The target is the osmosensitive K+ channel histidine kinase KdpD from Paenibacillus, and the chain shown may be one domain of it: MPKSEHILVCLSYGPHGERLIRRGAELAAAAGSRLVVLSVVSDVEAAPGSAQEEWQRVWREAAAEAGAEFRAVPSAGRKAVDVIAHTAMIERMTQIVVGQPVPTRWEERFHGSFVDALLRRIGQTDLHVVAVQRLDEELERTHERGVRVAVAARDGGYVIQRTLDKNGCSGVFFRSRDTEFEHGLLKLKDGSSRSRAFKVRHGAVVDPEFPAFWRSRS

The starting binder is a minibinder of 66 residues: MELEIDIVIRRYPLSPTISRYRVHVTVEDDEGNVDEYEEEYSADEDNEEDRRIFRRWIEEIFDRMV

Predicted complex (target, then binder):
């Protein structure tokens, strides 16, 4: 007979919560299974009108559609791992579902030390880490790994310069693999989460749309 | 192009202080192609150096995800 599962889906922020809930629902498909969606909210991120509050509204709706119980729990000075492990133990969860860490100081602790701490506390509970990546296979095949650059005005145009100063960084440059020259693509954000890519030749931005784009950022 | 990555970590106690950890990775692309691989590592819960190696092993698995 299929084994019933008690699934805890843990959400922190960002656009992937609905996907995590769907994965939890798939794991909880057997009869007698239970699905709980847990959002651990820090006091700093709980401000009214915040992006966190909006994400919680979306997640609550998705949990309801999946037949899941939704819980928003303040951290109250506790680490997220402590709240998650306590919930899993009290509710006798069989599997925990989390998303891939987002790069922050908190997220670096999330990699190995979070997983280690959680696994040491939850006994036989399985841990699922679910991630979604969007790849540009053509970019990876044809260009080197991106490097941080600044954009500077020079000689009536715009040039890129490699930088270690994060405050001076304008974007990321992907150098073409098929040349010794500084040819490639410069990717910058347009003031939202979307990136725009511009051609670079001999270190200069040669895309005719770039000047208008660059001015609109300043 | 989109990849969905599922990393399942299971702990198998071998003794009161030693556990074997099995990591199963499934990668599915948006055309339905599935690639899978699996790794194991045994860790002594009472040995701090072994726990550091375990944490690094986990981080390396996450870093390999494309």

In bacteria, KdpD is the sensor that helps switch on potassium uptake. Every structure and every change in binding here is computed; nothing has been measured at the bench.

The site has three parts. The first is an edge strand of the target, D126 to R134. The binder's first strand runs antiparallel to it, and M1, L3, I5, I7 and I9 pair backbone to backbone with L135, Q133, A131, V129 and L127. The second is a target helix, E108 to R120, which faces the binder's long helix. There the binder's F54, I58 and F62 cover greasy patches around V115 and L119, while its R51 and R55 form salt bridges with the target's D116. The third is a pair of target arginines, R19 and R23, which meet acidic side chains on the binder's first strand: E2, E4 and D6.

We take one variant at a time, each compared with the running best, which I'll call the template.

## I to L at position 58

If I to L at position 58 is applied to the binder, predicted binding stays flat. Position 58 sits mid-helix, and in the template its isoleucine packs against the target's V115. The leucine makes only light contact with V115, D116 and L119. The two side chains are equally greasy and almost the same size, which probably explains why so little changes. The template stays as it is.

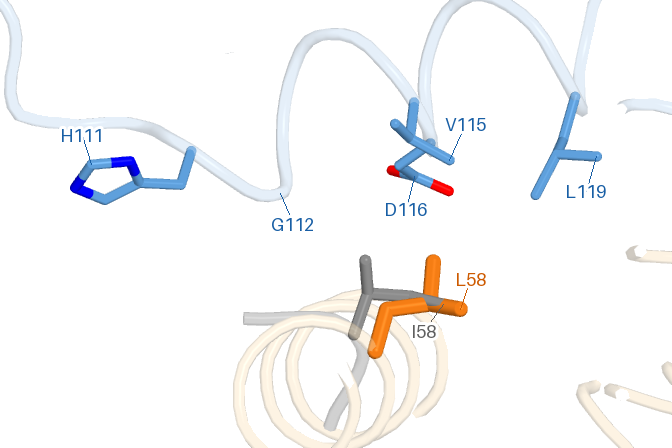
I to L at position 58, with the old side chain in gray, the new one in orange, and the target's H111, G112, V115, D116 and L119 in blue. Each close-up shows one of several predicted models, with close polar atoms joined by dashes; only those that persist from model to model count as bonds in the text.

## R to A at position 55, with E to R at position 59

If this binder is edited by R to A at position 55 and E to R at position 59, it is expected to bind the target just as strongly. Both residues lie on the helix. In the template, R55 forms a salt bridge with the target's D116 and rests on G112 and S113, while the side chain of E59 hydrogen-bonds to the backbone of G112. After the mutations, neither position keeps a steady contact. That is a lot to lose for no predicted cost, and the contacts don't explain it. The template is unchanged.

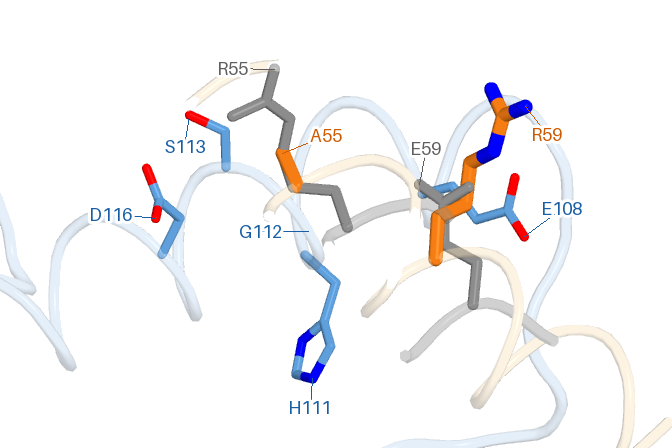
R to A at position 55 and E to R at position 59, shown with the target's E108, H111, G112, S113 and D116.

## R to F at position 51

Scoring R to F at position 51 suggests poorer predicted binding to the target. R51 is near the start of the helix, where it forms a salt bridge with the target's D116 and also lies against R120, a residue of like charge. Phenylalanine keeps the contact with R120 but has no charge to offer D116. Losing that opposite-charge pair is a likely reason for the drop, though F54 also loses its contact with D116. The mutation is not carried forward.

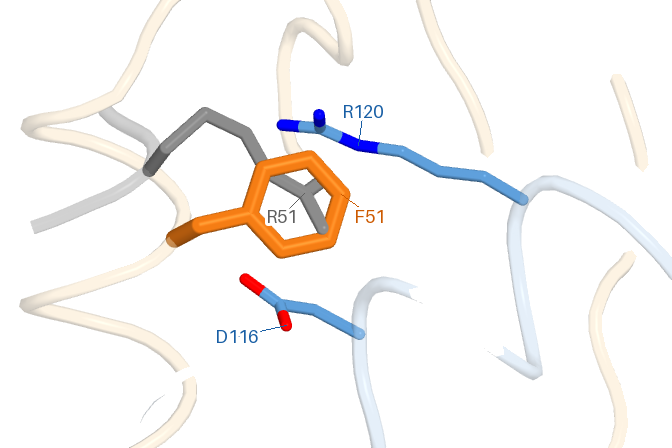
R to F at position 51, with the old binder laid onto the new pose and the target's D116 and R120 drawn.

## R to Q at position 11

Adding R to Q at position 11 should make binding no different, by prediction. Position 11 is toward the end of the first strand, and its arginine only brushes the target's L119, G123 and Q124. The glutamine side chain forms hydrogen bonds to the backbone of L119 and G123. These look like an improvement on paper, but I5 loses its packing on Q133 in the same model, and the two may roughly cancel. The template stays put.

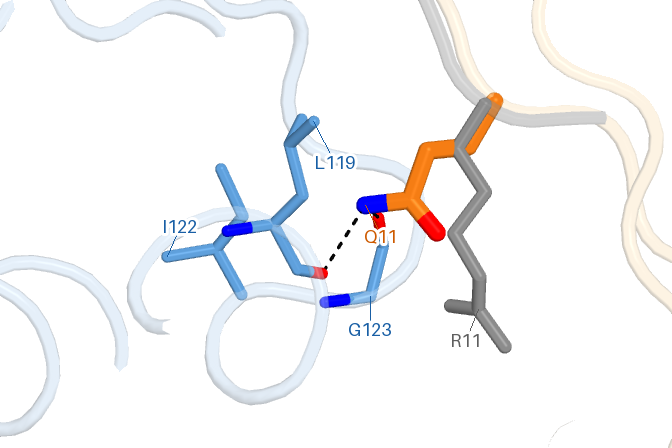
R to Q at position 11, with the old binder laid onto the new pose and the target's L119, I122 and G123 drawn.

## D to H at position 6, with N to D at position 33

If D to H at position 6 and N to D at position 33 are applied to the binder, predicted binding goes up. D6 is on the first strand, where it forms a salt bridge with the target's R23 and a hydrogen bond to H128. Histidine gives up that salt bridge, yet it still lies against R23 and now reaches V130 as well. A larger, ring-shaped side chain may simply cover more of this surface. Position 33 touches nothing steadily on the target before or after. Since the two mutations arrive together, neither can claim the gain alone. Both H6 and D33 go into the template.

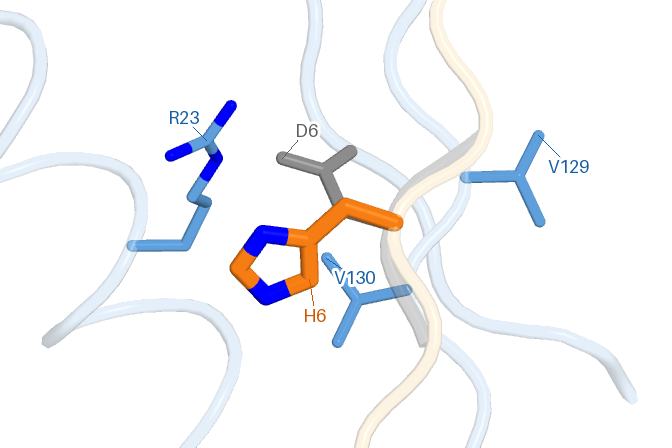
D to H at position 6, with the old binder laid onto the new pose and the target's R23, V129 and V130 drawn.

## R to Y at position 11

If this binder is edited by R to Y at position 11, it is predicted to bind the target less strongly. We are back at the end of the first strand, where the arginine touches L119, G123 and Q124 only lightly. Tyrosine settles against G123, which is a firmer contact than before, but F62 on the helix loses its packing on the target's H111. The local contacts don't really account for the loss. The template keeps R11.

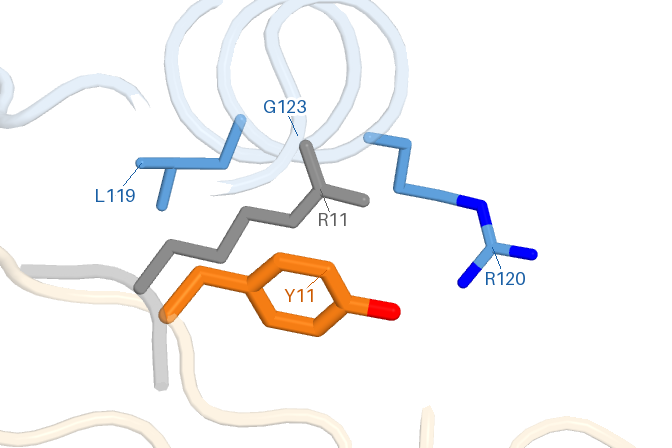
R to Y at position 11, shown with the target's L119, R120 and G123.

## E to P at position 4

Scoring E to P at position 4 suggests poorer predicted binding to the target. E4 is on the first strand, with a salt bridge to the target's R19 and packing on V130. Proline has no charge for R19, and it makes only slight contact with A131 and V132. The damage also spreads, as M1 loses its backbone pairing with L135. Proline fits poorly into paired strands, so the loss of both charge and strand order is a reasonable guess at the cause. E4 stays.

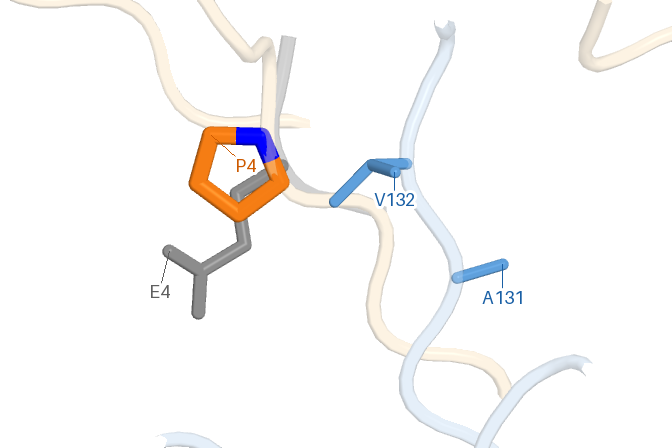
E to P at position 4, with the old binder laid onto the new pose and the target's A131 and V132 drawn.

## Y to E at position 21

Adding Y to E at position 21 should make binding weaker, by prediction. Y21 is on the binder's second strand, and its ring packs on the target's L119. Glutamate has no steady contact with the target at all. Putting a charged side chain where an aromatic one met a leucine is a plausible cause. The backbone hydrogen bond from V66 to Q133 is lost too, while E2 gains packing on R134. The template keeps its tyrosine.

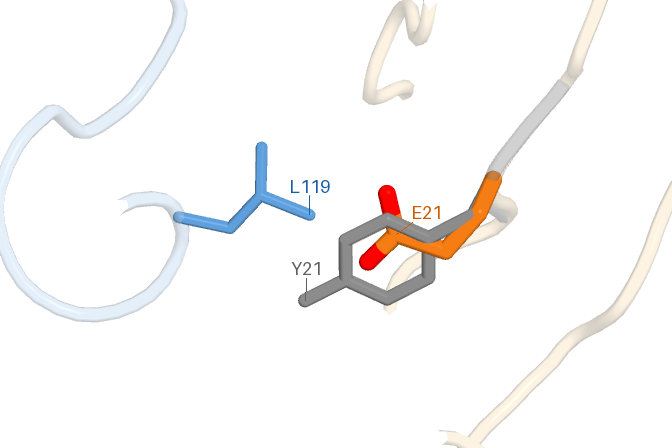
Y to E at position 21, with the old binder laid onto the new pose and the target's L119 drawn.

## I to F at position 9

If I to F at position 9 is applied to the binder, predicted binding goes up. I9 is on the first strand, packed on the target's L119 and L127 and paired with L127 through the backbone. Phenylalanine keeps all of that and adds V115. The bigger greasy side chain probably fills this hydrophobic corner better. Elsewhere, E4 now forms a salt bridge with R23 in addition to R19. F9 joins H6 and D33 in the template.

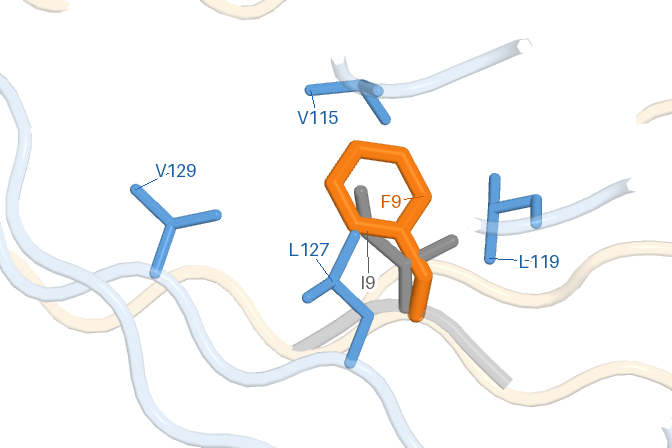
I to F at position 9, with the old binder laid onto the new pose and the target's V115, L119, L127 and V129 drawn.

## M to F at position 65

If this binder is edited by M to F at position 65, it is predicted to bind the target more strongly. Position 65 is at the end of the helix, where the methionine's backbone hydrogen-bonds to the target's Q133. With phenylalanine that bond is gone, and only a light touch on Q133 remains. The visible gains are at E59, which now packs on H111 and hydrogen-bonds to it. The contacts at position 65 itself don't explain the improvement. F65 is carried forward with the others.

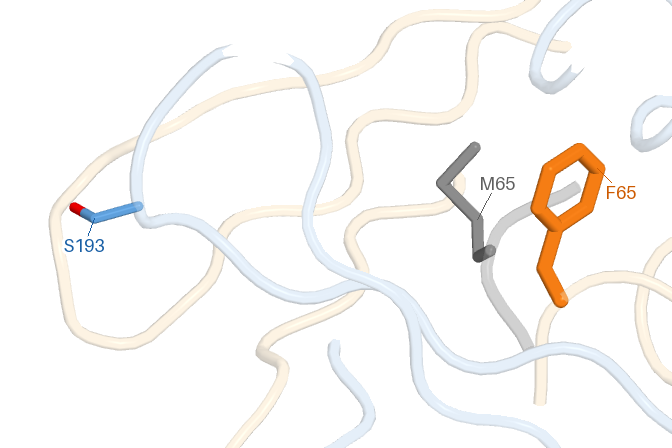
M to F at position 65, shown with the target's S193.

## F to Y at position 9, with F to M at position 54

Scoring F to Y at position 9 together with F to M at position 54 suggests poorer predicted binding to the target. The tyrosine still packs on V115, L119 and L127 and keeps its backbone pairing. On the helix, F54 had packed on the target's D116 and L119, and the methionine holds no steady contact there. The whole binder also shifts on the target. The lost aromatic contact at position 54 is the more visible damage, but the pair was never separated, so the blame stays shared. The template keeps both phenylalanines.

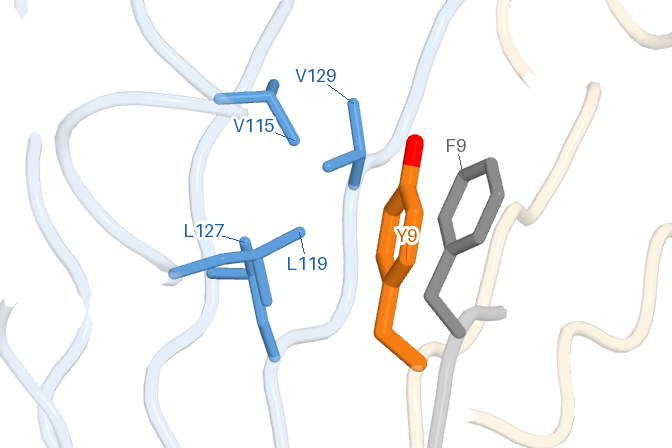
F to Y at position 9, with the old binder laid onto the new pose and the target's V115, L119, L127 and V129 drawn.

## D to N at position 33, with E to R at position 59

Adding D to N at position 33 and E to R at position 59 should make binding no different, by prediction. E59 has been packing on the target's H111 and hydrogen-bonding to H111 and G112, whereas the arginine barely reaches G112. N33 now packs on the target's R162, and nearby D29 forms a salt bridge with that same arginine. These new contacts may make up for what is lost on the helix. The template keeps D33 and E59.

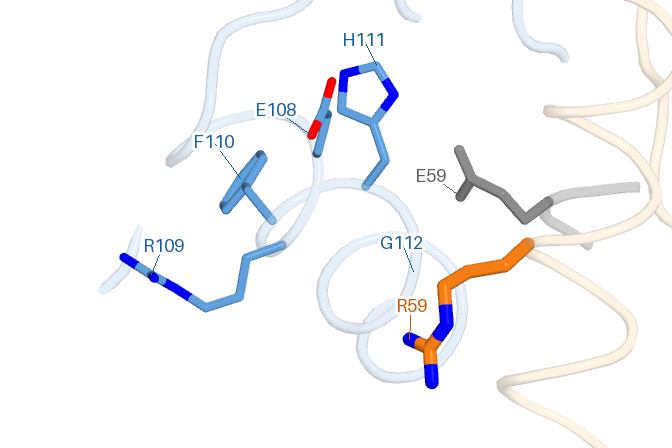
E to R at position 59, shown with the target's E108, R109, F110, H111 and G112.

## Y to E at position 21, with R to F at position 55

If Y to E at position 21 and R to F at position 55 are applied to the binder, predicted binding goes down. Once more, E21 loses the packing on L119. F55 gives up R55's salt bridge with D116, though it lies against F110, G112, V115, D116 and L119. The pose shifts, and H6 loses its contacts with H128. Y to E at position 21 was already predicted to weaken binding by itself, so this result says little about the phenylalanine. Neither mutation is kept.

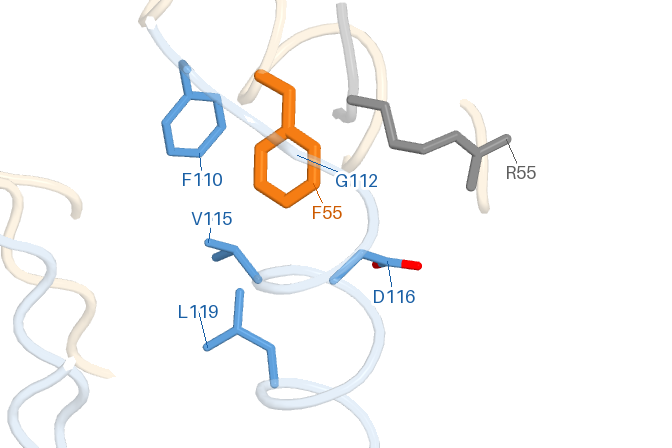
R to F at position 55, with the old binder laid onto the new pose and the target's F110, G112, V115, D116 and L119 drawn.

## E to D at position 4, with R to K at position 55

If this binder is edited by E to D at position 4 and R to K at position 55, it is predicted to bind the target less strongly. Both mutations preserve charge. Even so, the shorter aspartate holds only R19, where E4 bridged R19 and R23 and packed on V130. K55 still rests on S113 and D116, but the salt bridge with D116 is gone. Reduced reach at position 4 may contribute, though the two changes can't be told apart. The template holds.

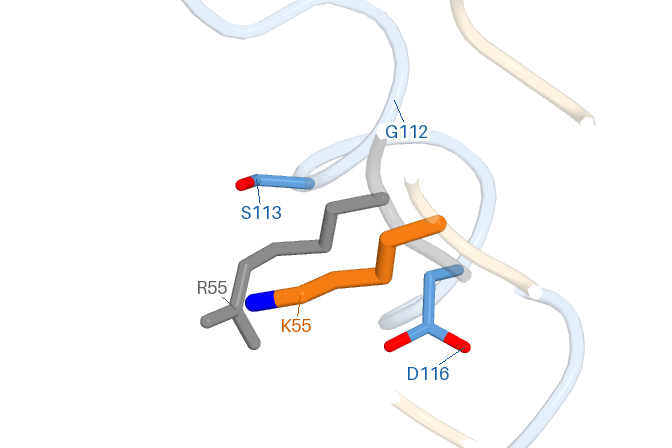
R to K at position 55, shown with the target's G112, S113 and D116.

## E to T at position 59

Scoring E to T at position 59 suggests unchanged predicted binding to the target. The glutamate's side chain hydrogen-bonds to H111 and to the backbone of H111 and G112. Threonine, smaller and uncharged, keeps only the bond to the backbone of G112. The contacts with H111 therefore seem to add little, at least in these predictions. E59 remains in the template.

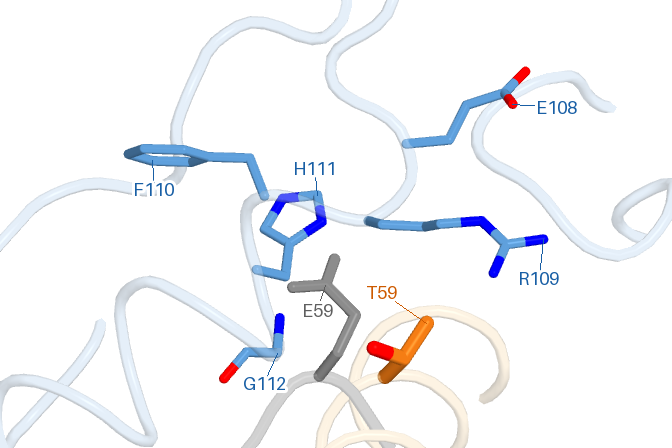
E to T at position 59, shown with the target's E108, R109, F110, H111 and G112.

## E to D at position 31, with E to Y at position 45

Adding E to D at position 31 and E to Y at position 45 should make binding no different, by prediction. Both positions are in binder loops. D31 picks up a salt bridge with the target's R145, and Y45 packs on R120, which the glutamate had only grazed. In exchange, R51 loses its salt bridge with D116 and its packing on R120. Gains and losses may balance. Neither mutation is carried forward.

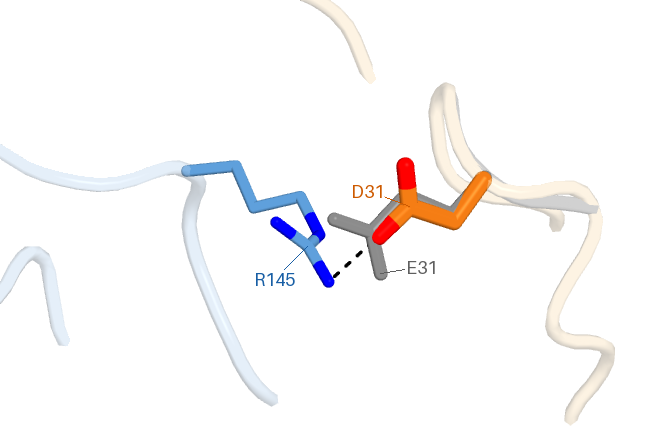
E to D at position 31, with the old binder laid onto the new pose and the target's R145 drawn.

## E to P at position 2

If E to P at position 2 is applied to the binder, predicted binding goes down. E2 opens the first strand, forming a salt bridge with the target's R19 and packing on V132 and R134. Proline only skims Q133 and R145, and M1 loses its backbone pairing with L135. As at position 4, the missing negative charge and the disturbed strand end are both likely contributors. The template keeps E2.

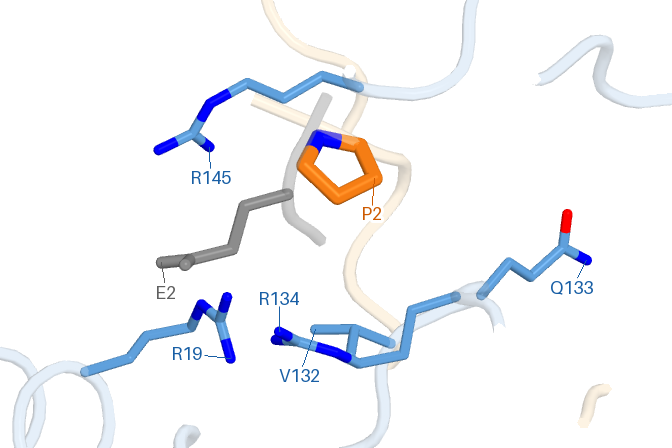
E to P at position 2, shown with the target's R19, V132, Q133, R134 and R145.

## E to K at position 4

If this binder is edited by E to K at position 4, it is predicted to bind the target less strongly. The glutamate bridges R19 and R23 and packs on V130. Lysine reverses the charge, leaving a positive side chain close to the positive R19. Repulsion in place of attraction is the likely reason. E4 stays where it is.

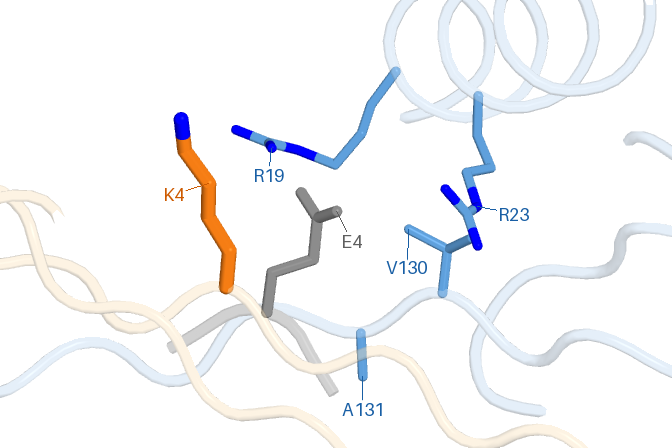
E to K at position 4, shown with the target's R19, R23, V130 and A131.

## The design we end with

The best design is the starting binder with D to H at position 6, N to D at position 33, I to F at position 9 and M to F at position 65. Its predicted binding is far better than the start's, and its modelled interface is a confident one: MELEIHIVFRRYPLSPTISRYRVHVTVEDDEGDVDEYEEEYSADEDNEEDRRIFRRWIEEIFDRFV

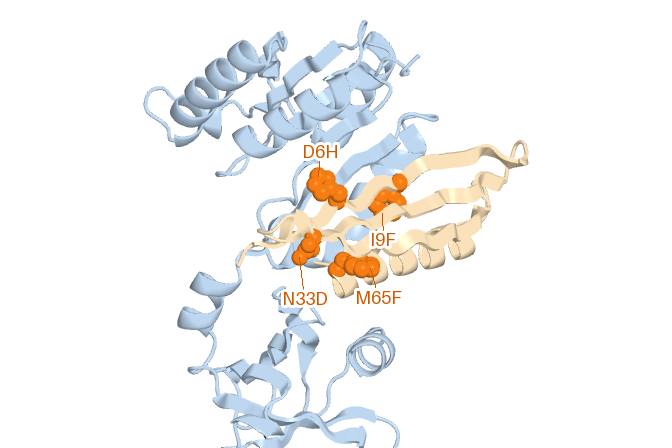
The whole final complex, with the target in pale blue, the binder in pale orange, and the side chains that differ from the start as orange spheres.

## What this target wants

The predictions favor a binder whose first strand pairs cleanly with the target's edge strand, L127 to Q133, and continues to L135. Proline at position 2 or 4 is best avoided, since both versions are predicted to bind less well.

Beside that strand, R19 and R23 call for negative charge. Position 4 favors glutamate: proline and lysine each do worse alone, and aspartate does worse in a pair. Position 2 also favors glutamate over proline, the only alternative tried. Position 6 seems to accept histidine in place of aspartate, though that gain came together with the change at position 33.

The greasy corner around V115, L119 and L127 wants large hydrophobic or aromatic side chains. Phenylalanine is favored over isoleucine at position 9, and tyrosine over glutamate at position 21. Phenylalanine at position 54 looks worth keeping, though its replacement was tested only alongside another change. At position 58, isoleucine and leucine serve equally well.

Facing D116, arginine at position 51 is favored over phenylalanine. Position 55 is less clear, because every change there came with a partner. Position 59 is tolerant: threonine alone, and arginine in two pairs, leave predicted binding about level. Position 11 accepts glutamine but not tyrosine, and phenylalanine at position 65 helps for reasons the contacts don't show.